Q: The target is the flagellar protein FliT from Dechloromonas: MAEKSLLAFFEKLQEISQTMLATREDGNWDQLELLIAARSEMIRNHQDGNYPAPSPVDRQKIRVICENIQRSDKGILEDATEWRDQIRQFILK
The starting binder is this nanobody: QVQLVESGGGLVQAGGSLRLSCAASGFSPGSVIMAWYRQAPGKEREWVAAITNVGGPTKYADSVKGRFTISRDNAKNTVYLQMNSLKPEDTAVYYCYVKNIVKYWGQGTQVTVSA

Predicted structure:
Amino acid sequence: MAEKSLLAFFEKLQEISQTMLATREDGNWDQLELLIAARSEMIRNHQDGNYPAPSPVDRQKIRVICENIQRSDKGILEDATEWRDQIRQFILK
Amino acid sequence: QVQLVESGGGLVQAGGSLRLSCAASGFSPGSVIMAWYRQAPGKEREWVAAITNVGGPTKYADSVKGRFTISRDNAKNTVYLQMNSLKPEDTAVYYCYVKNIVKYWGQGTQVTVSA
């Protein structure tokens, strides 16, 4: 209901991304996979949404959110790939 | 602060059904993962099912796929676990679990499935 604003949509994305980072730190890969899938579906479902144009202030807040998500994603993806490879090598040897 | 209250447990015969509820209160920011775990006597706590508060897929442990369904009511901030075709192996204390940055656990509700 209140999530028709573009800023509100990105604030929810940030919350998911923060939870992804915390879940990676816990080493809970099943939950991390669930969160990644949920975020991807959320983005897909809102790509065609009609949002009012954000104010200049809201656009700046959205830019900061995107930068934060990009930074956290890079760490999550790199750590998840490296961790999975290390475990695979350990099990195979 | 945050309170998770499970309900709906009880004694049921094999093949029967139960519906568990978990009402979350004392917290206004949305939780991202809502899940059920269970613990049988002498065993480690195991994950059963999970759902997010923002959409996306549900996930189930292989042992319950096709029999259990997780759902949520965002207006009531409540998550449900519909348990069908119950087996004695499903006997356990079932715990509500909610996570964003912090993990929250309920006190648990007993489910007993008799042969």
Where do they meet?

A: On a mostly helical surface of FliT, roughly from K12 to H46, where hydrophobic side chains lie among polar and acidic ones. All structures and outcomes here are computed, with no experimental confirmation. Edits are always to the nanobody, numbered sequentially rather than by an antibody scheme.

Q: The first step is K99N, in CDR3. What happens?

A: Predicted binding is about the same. Lysine lies against target T23 and forms a salt bridge with D26, while asparagine hydrogen-bonds to target T23 and Q31. One polar arrangement seems to compensate for the other, and the parent sequence, the best design so far, keeps K99.

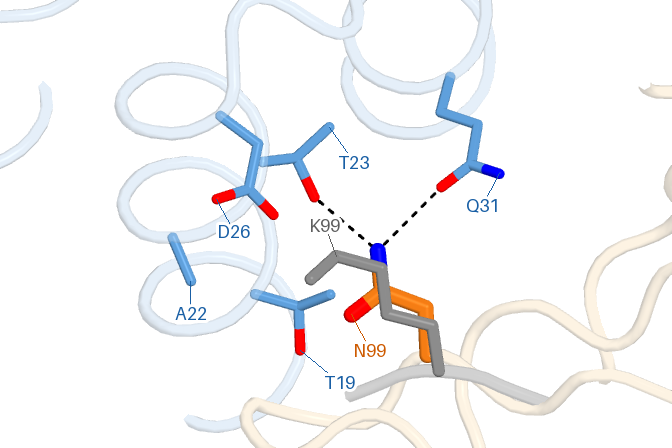
K99N near target T23, D26 and Q31, with the old side chain gray, the new one orange and target residues blue. These views use one predicted model apiece and draw its polar contacts as dashes; the text follows the consensus of the predictions, so the two can differ.

Q: What about I101G, in the same loop?

A: It is predicted to weaken binding, and no reliable complex emerges. Isoleucine rests on target Q18. Glycine has no side chain to offer there and may also loosen the loop, so I101 stays.

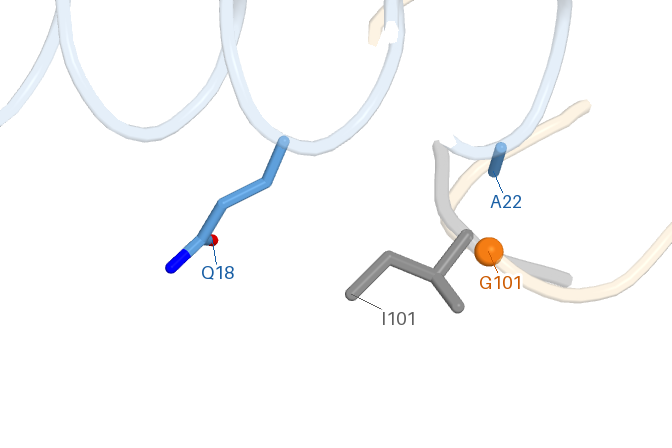
I101G beside target Q18 and A22.

Q: And K99Y?

A: Modelled binding weakens, with the nanobody's placement uncertain. Tyrosine gives up the charge that pairs with target D26. Since neutral asparagine is tolerated, the ring's bulk is the likelier problem.

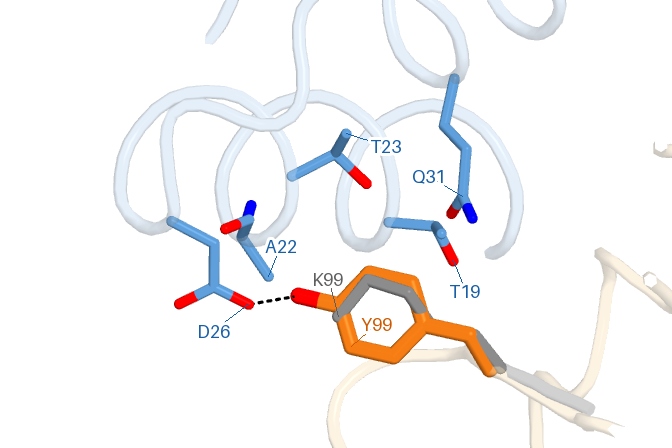
K99Y among target T19, A22, T23, D26 and Q31.

Q: How do T52W and K59R in CDR2 fare together with K103N in CDR3?

A: They are predicted to weaken binding sharply, leaving no dependable structure. In the parent sequence, T52 sits against target L34 and A38, K59 pairs with target E33, and K103 with target D26. Tryptophan may crowd its site and asparagine removes a charge, but the effects cannot be separated.

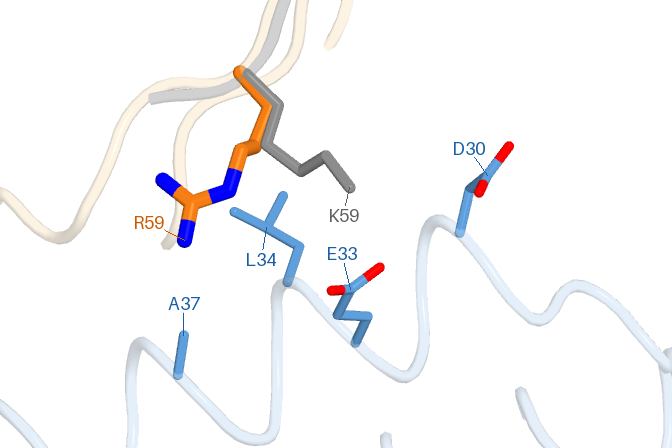
K59R near target D30, E33 and L34, with the variant laid onto the parent's pose.

Q: What does V32I do in CDR1?

A: It leaves predicted binding essentially unchanged. Valine touches target E15, I16, T19 and L35, and isoleucine keeps all but I16. The extra carbon apparently fits without adding anything, so valine remains.

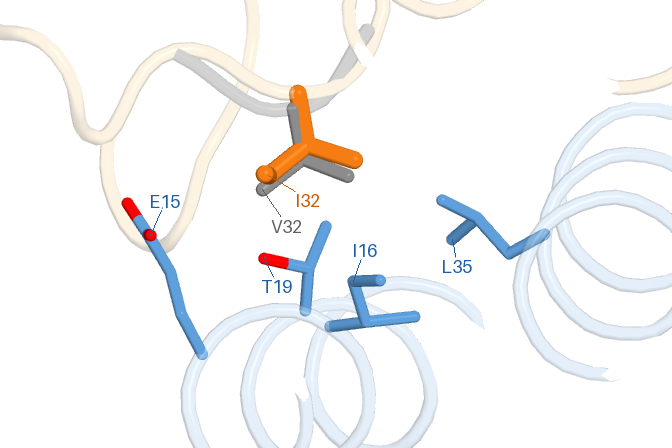
V32I against target E15, I16, T19 and L35.

Q: And Y97R, at the base of CDR3?

A: Binding is predicted to be much weaker, and the model cannot settle on a pose. Tyrosine both leans on target Q31 and hydrogen-bonds to it. Arginine can donate hydrogen bonds too, but a flexible, charged chain probably substitutes poorly for the ring.

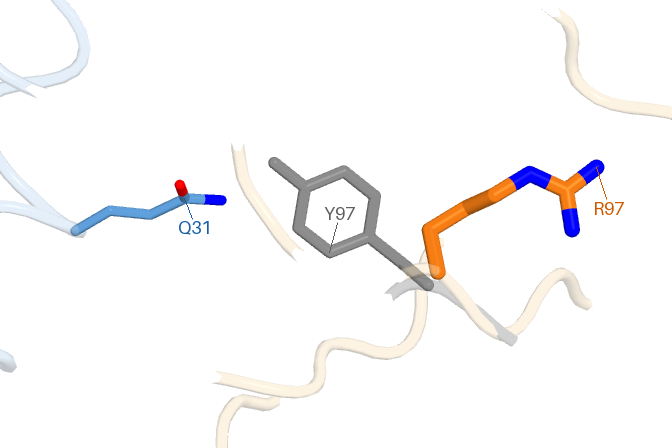
Y97R beside target Q31, with the variant superimposed on the parent's pose.

Q: The next step combines V54W, P57Y and K59Y in CDR2. What is the result?

A: A large predicted loss of binding, with no trustworthy complex. V54 originally touches target M42, P57 meets target A37, and K59 pairs with target E33. The aromatic rings add bulk and the salt bridge is forfeited, though no single edit can be blamed.

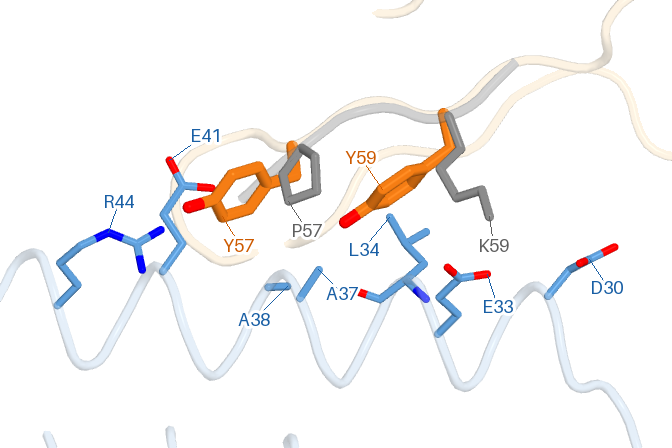
K59Y and P57Y near target E33, L34 and A37, with the variant placed in the parent's pose.

Q: What about I101L?

A: It makes no appreciable difference to predicted binding. Leucine covers target Q18 as isoleucine does, and the binder's K99 picks up target A22. Either medium-sized aliphatic side chain seems to serve, and I101 is retained.

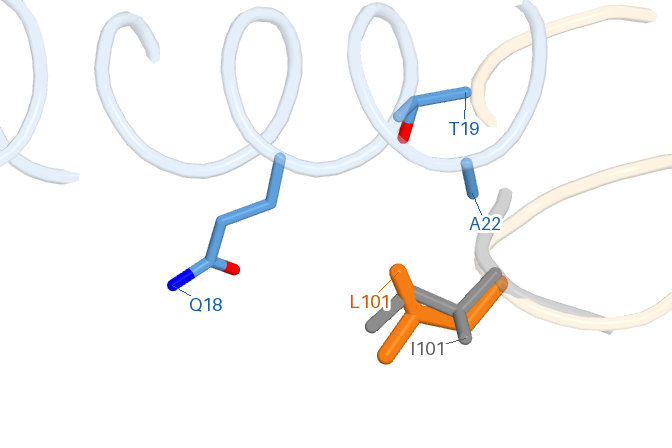
I101L beside target Q18, T19 and A22.

Q: What comes of G30S in CDR1, G55E in CDR2 and K103R in CDR3?

A: Together they are predicted to strengthen binding, and all enter the parent sequence. S30 grazes target E15 as glycine does, E55 now brushes target E41, and R103 preserves the salt bridge to target D26. Elsewhere, the binder's K99 gains target A22 while V32 loses target L35. These small shifts do not reveal which edit helps.

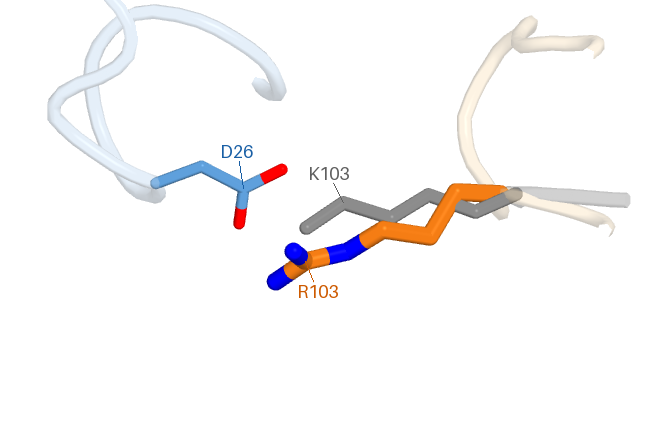
K103R facing target D26.

Q: And P57L on that background?

A: This edit is predicted to strengthen binding and is carried forward. Proline by now touches target L34, A37 and A38, and leucine meets the same residues, perhaps fitting this hydrophobic patch more fully. The binder's E55 also settles against target E41 and M42, and framework Y37 gains a hydrogen bond to target N28.

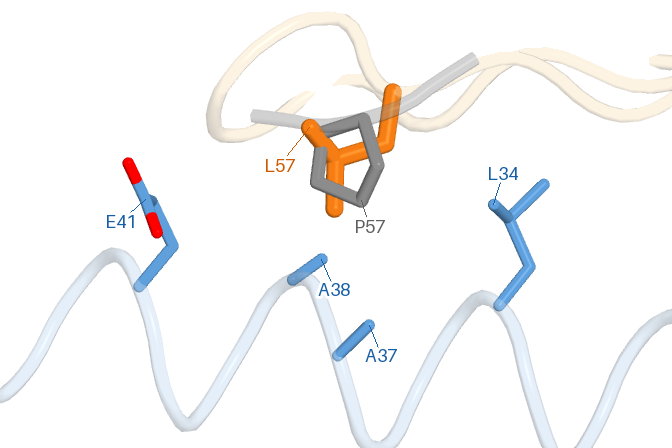
P57L over target L34, A37, A38 and E41.

Q: What does V54E do?

A: Predicted binding weakens, so it is dropped. Valine at this point lies against target K12, I16 and M42. Glutamate trades that packing for a salt bridge with K12, and the binder's L57 loses target L34. The charge pair evidently does not repay the lost hydrophobic contact.

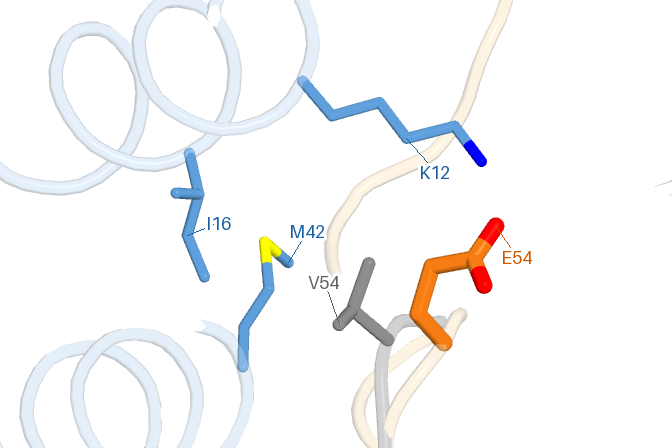
V54E among target K12, I16 and M42.

Q: How about L57F?

A: It is predicted to weaken binding, and leucine stays. Phenylalanine keeps target L34, A37 and A38 and reaches E41 as well, so the contacts alone do not explain the loss. A rigid ring may suit the patch less well than a branched chain.

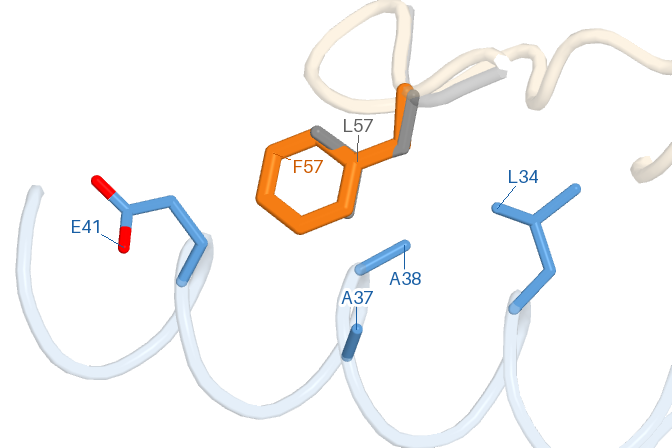
L57F over target L34, A37, A38 and E41.

Q: What happens with I51L and T52G in CDR2, plus I101V?

A: Modelled binding falls steeply, and the bound arrangement is unresolved. In the parent sequence, I51 only skims target L34, T52 contacts target L34 and A38, and I101 contacts target Q18. Trimming positions 52 and 101 could leave gaps, but none of these edits is tested alone.

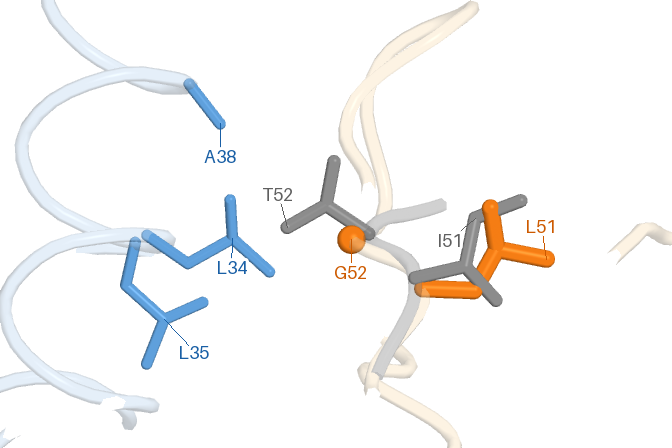
T52G and I51L near target L34, L35 and A38, with the variant overlaid on the parent's pose.

Q: And E55F?

A: That edit is predicted to weaken binding greatly, with no convincing pose. Glutamate lies along target E41 and M42 and hydrogen-bonds to N45. Phenylalanine cannot make that bond and may be too bulky for this polar edge.

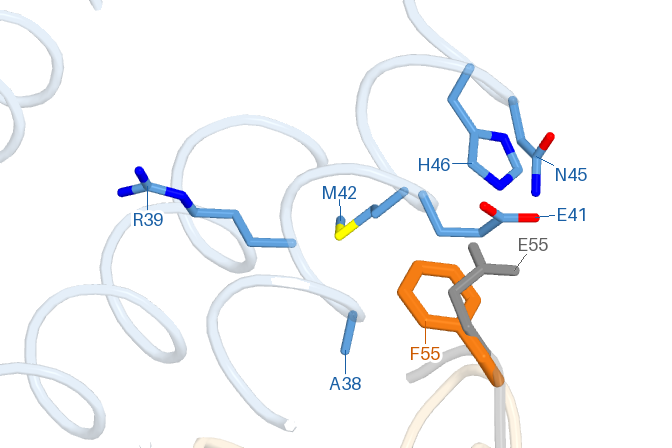
E55F near target E41, M42 and N45, with the variant set onto the parent's pose.

Q: What does K99N do in the current parent sequence?

A: This time it is predicted to strengthen binding, and it is kept. Asparagine gives up lysine's salt bridge to target D26 and its contact with A22, but stays on T19 and hydrogen-bonds to T23. Meanwhile, the binder's R103 bonds to the backbone of target A22, framework W47 meets target Q31, and K59 pairs with target D30. With R103 now serving D26, a shorter residue may let the interface settle better. An edit's value can depend on its surroundings.

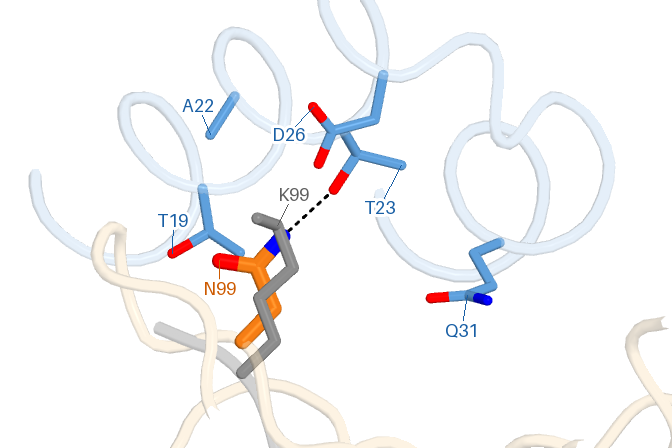
K99N among target T19, A22, T23, D26 and Q31.

Q: What about S28T, P29R and V32I, all in CDR1?

A: The set is predicted to weaken binding and is not adopted. Position 28 has no lasting contact either way. R29 gains a salt bridge to target E15, but I32 loses E15 while keeping I16 and T19, and the binder's W47 leaves target Q31. Removing proline might reshape the loop, though the cause is not isolated.

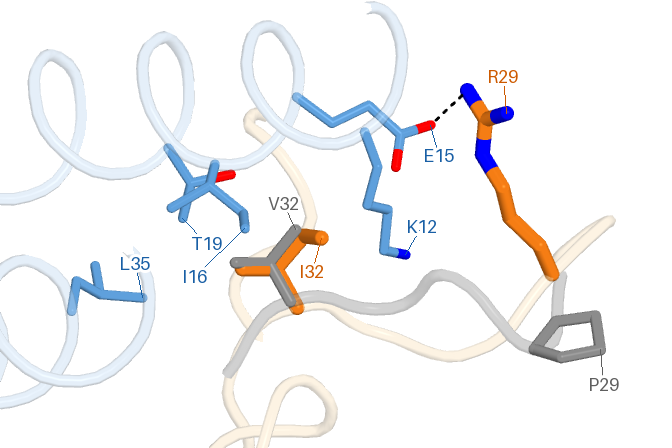
V32I and P29R near target E15, I16 and T19.

Q: And I101R?

A: Binding is expected to weaken, so isoleucine remains. Arginine still rests on target Q18 and gains no salt bridge. Given the results with leucine and glycine, this spot appears to prefer a moderate hydrophobic side chain.

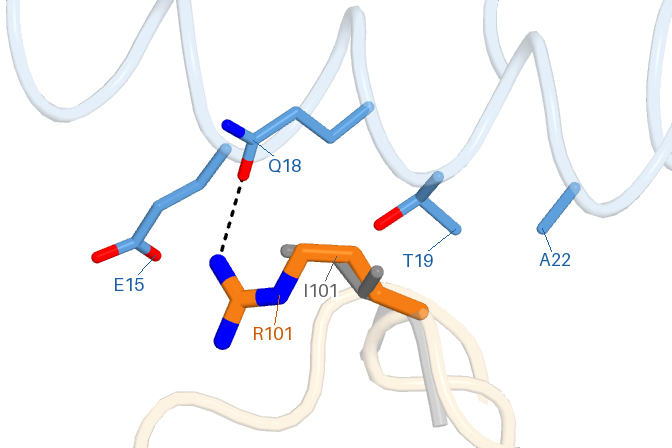
I101R beside target E15, Q18, T19 and A22.

Q: How does A35P in CDR1 fare with T58V and K59H in CDR2?

A: They are predicted to weaken binding severely, and no credible complex results. A35 and T58 make only glancing contact with target Q31 and L34 respectively, whereas K59 touches target L34 and bridges to D30 and E33. Mostly neutral histidine would struggle to replace it, and proline could disturb the nanobody's fold, but the blame cannot be assigned.

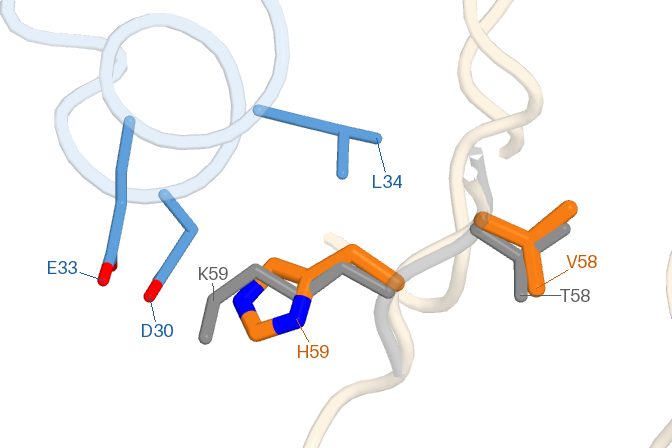
K59H and T58V near target D30, E33 and L34, with the variant mapped onto the parent's pose.

Q: Which design comes out best overall?

A: The one carrying G30S, G55E, P57L, K99N and K103R. It is predicted to bind far more strongly than the start, with a confidently modelled interface. Its sequence is: QVQLVESGGGLVQAGGSLRLSCAASGFSPSSVIMAWYRQAPGKEREWVAAITNVEGLTKYADSVKGRFTISRDNAKNTVYLQMNSLKPEDTAVYYCYVNNIVRYWGQGTQVTVSA

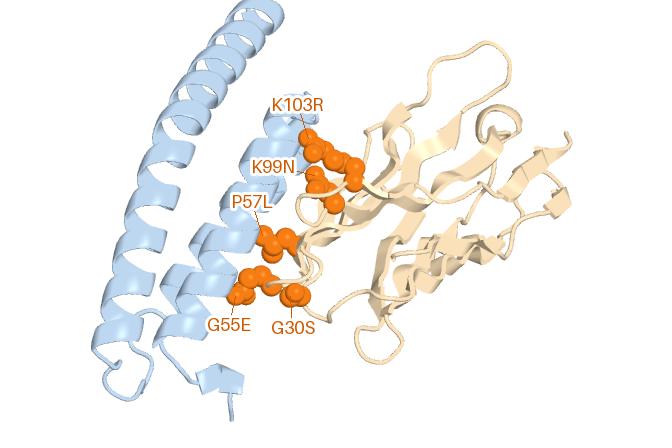
The final complex, with the target pale blue, the binder pale orange and side chains that differ from the start as orange spheres.

Q: So what does this target want from a binder?

A: The predictions favor modestly sized side chains over its hydrophobic surface. The binder's V32 and V54 share target I16, with V54 also on M42. I33 covers target L35, while T52 and L57 cover target L34 and A38. Position 101 suits isoleucine or leucine against target Q18.

Around these, they favor positive charge facing acidic patches, with K59 at target D30 and E33, and R103 at target E25 and D26. Hydrogen bonds run from the binder's S30 to target E15, Y37 to target N28 and Q31, N99 to target T23, and E55 to target N45, although E55 sits near the like-charged target E41. Y97 is also worth keeping, even though it is not among the main final contacts.

The predictions argue against aromatic rings at 55, 57 or 99, glutamate at 54, arginine at 97 or 101, and glycine at 101. Every variant that alters T52 or K59 also fares badly, though always alongside other edits.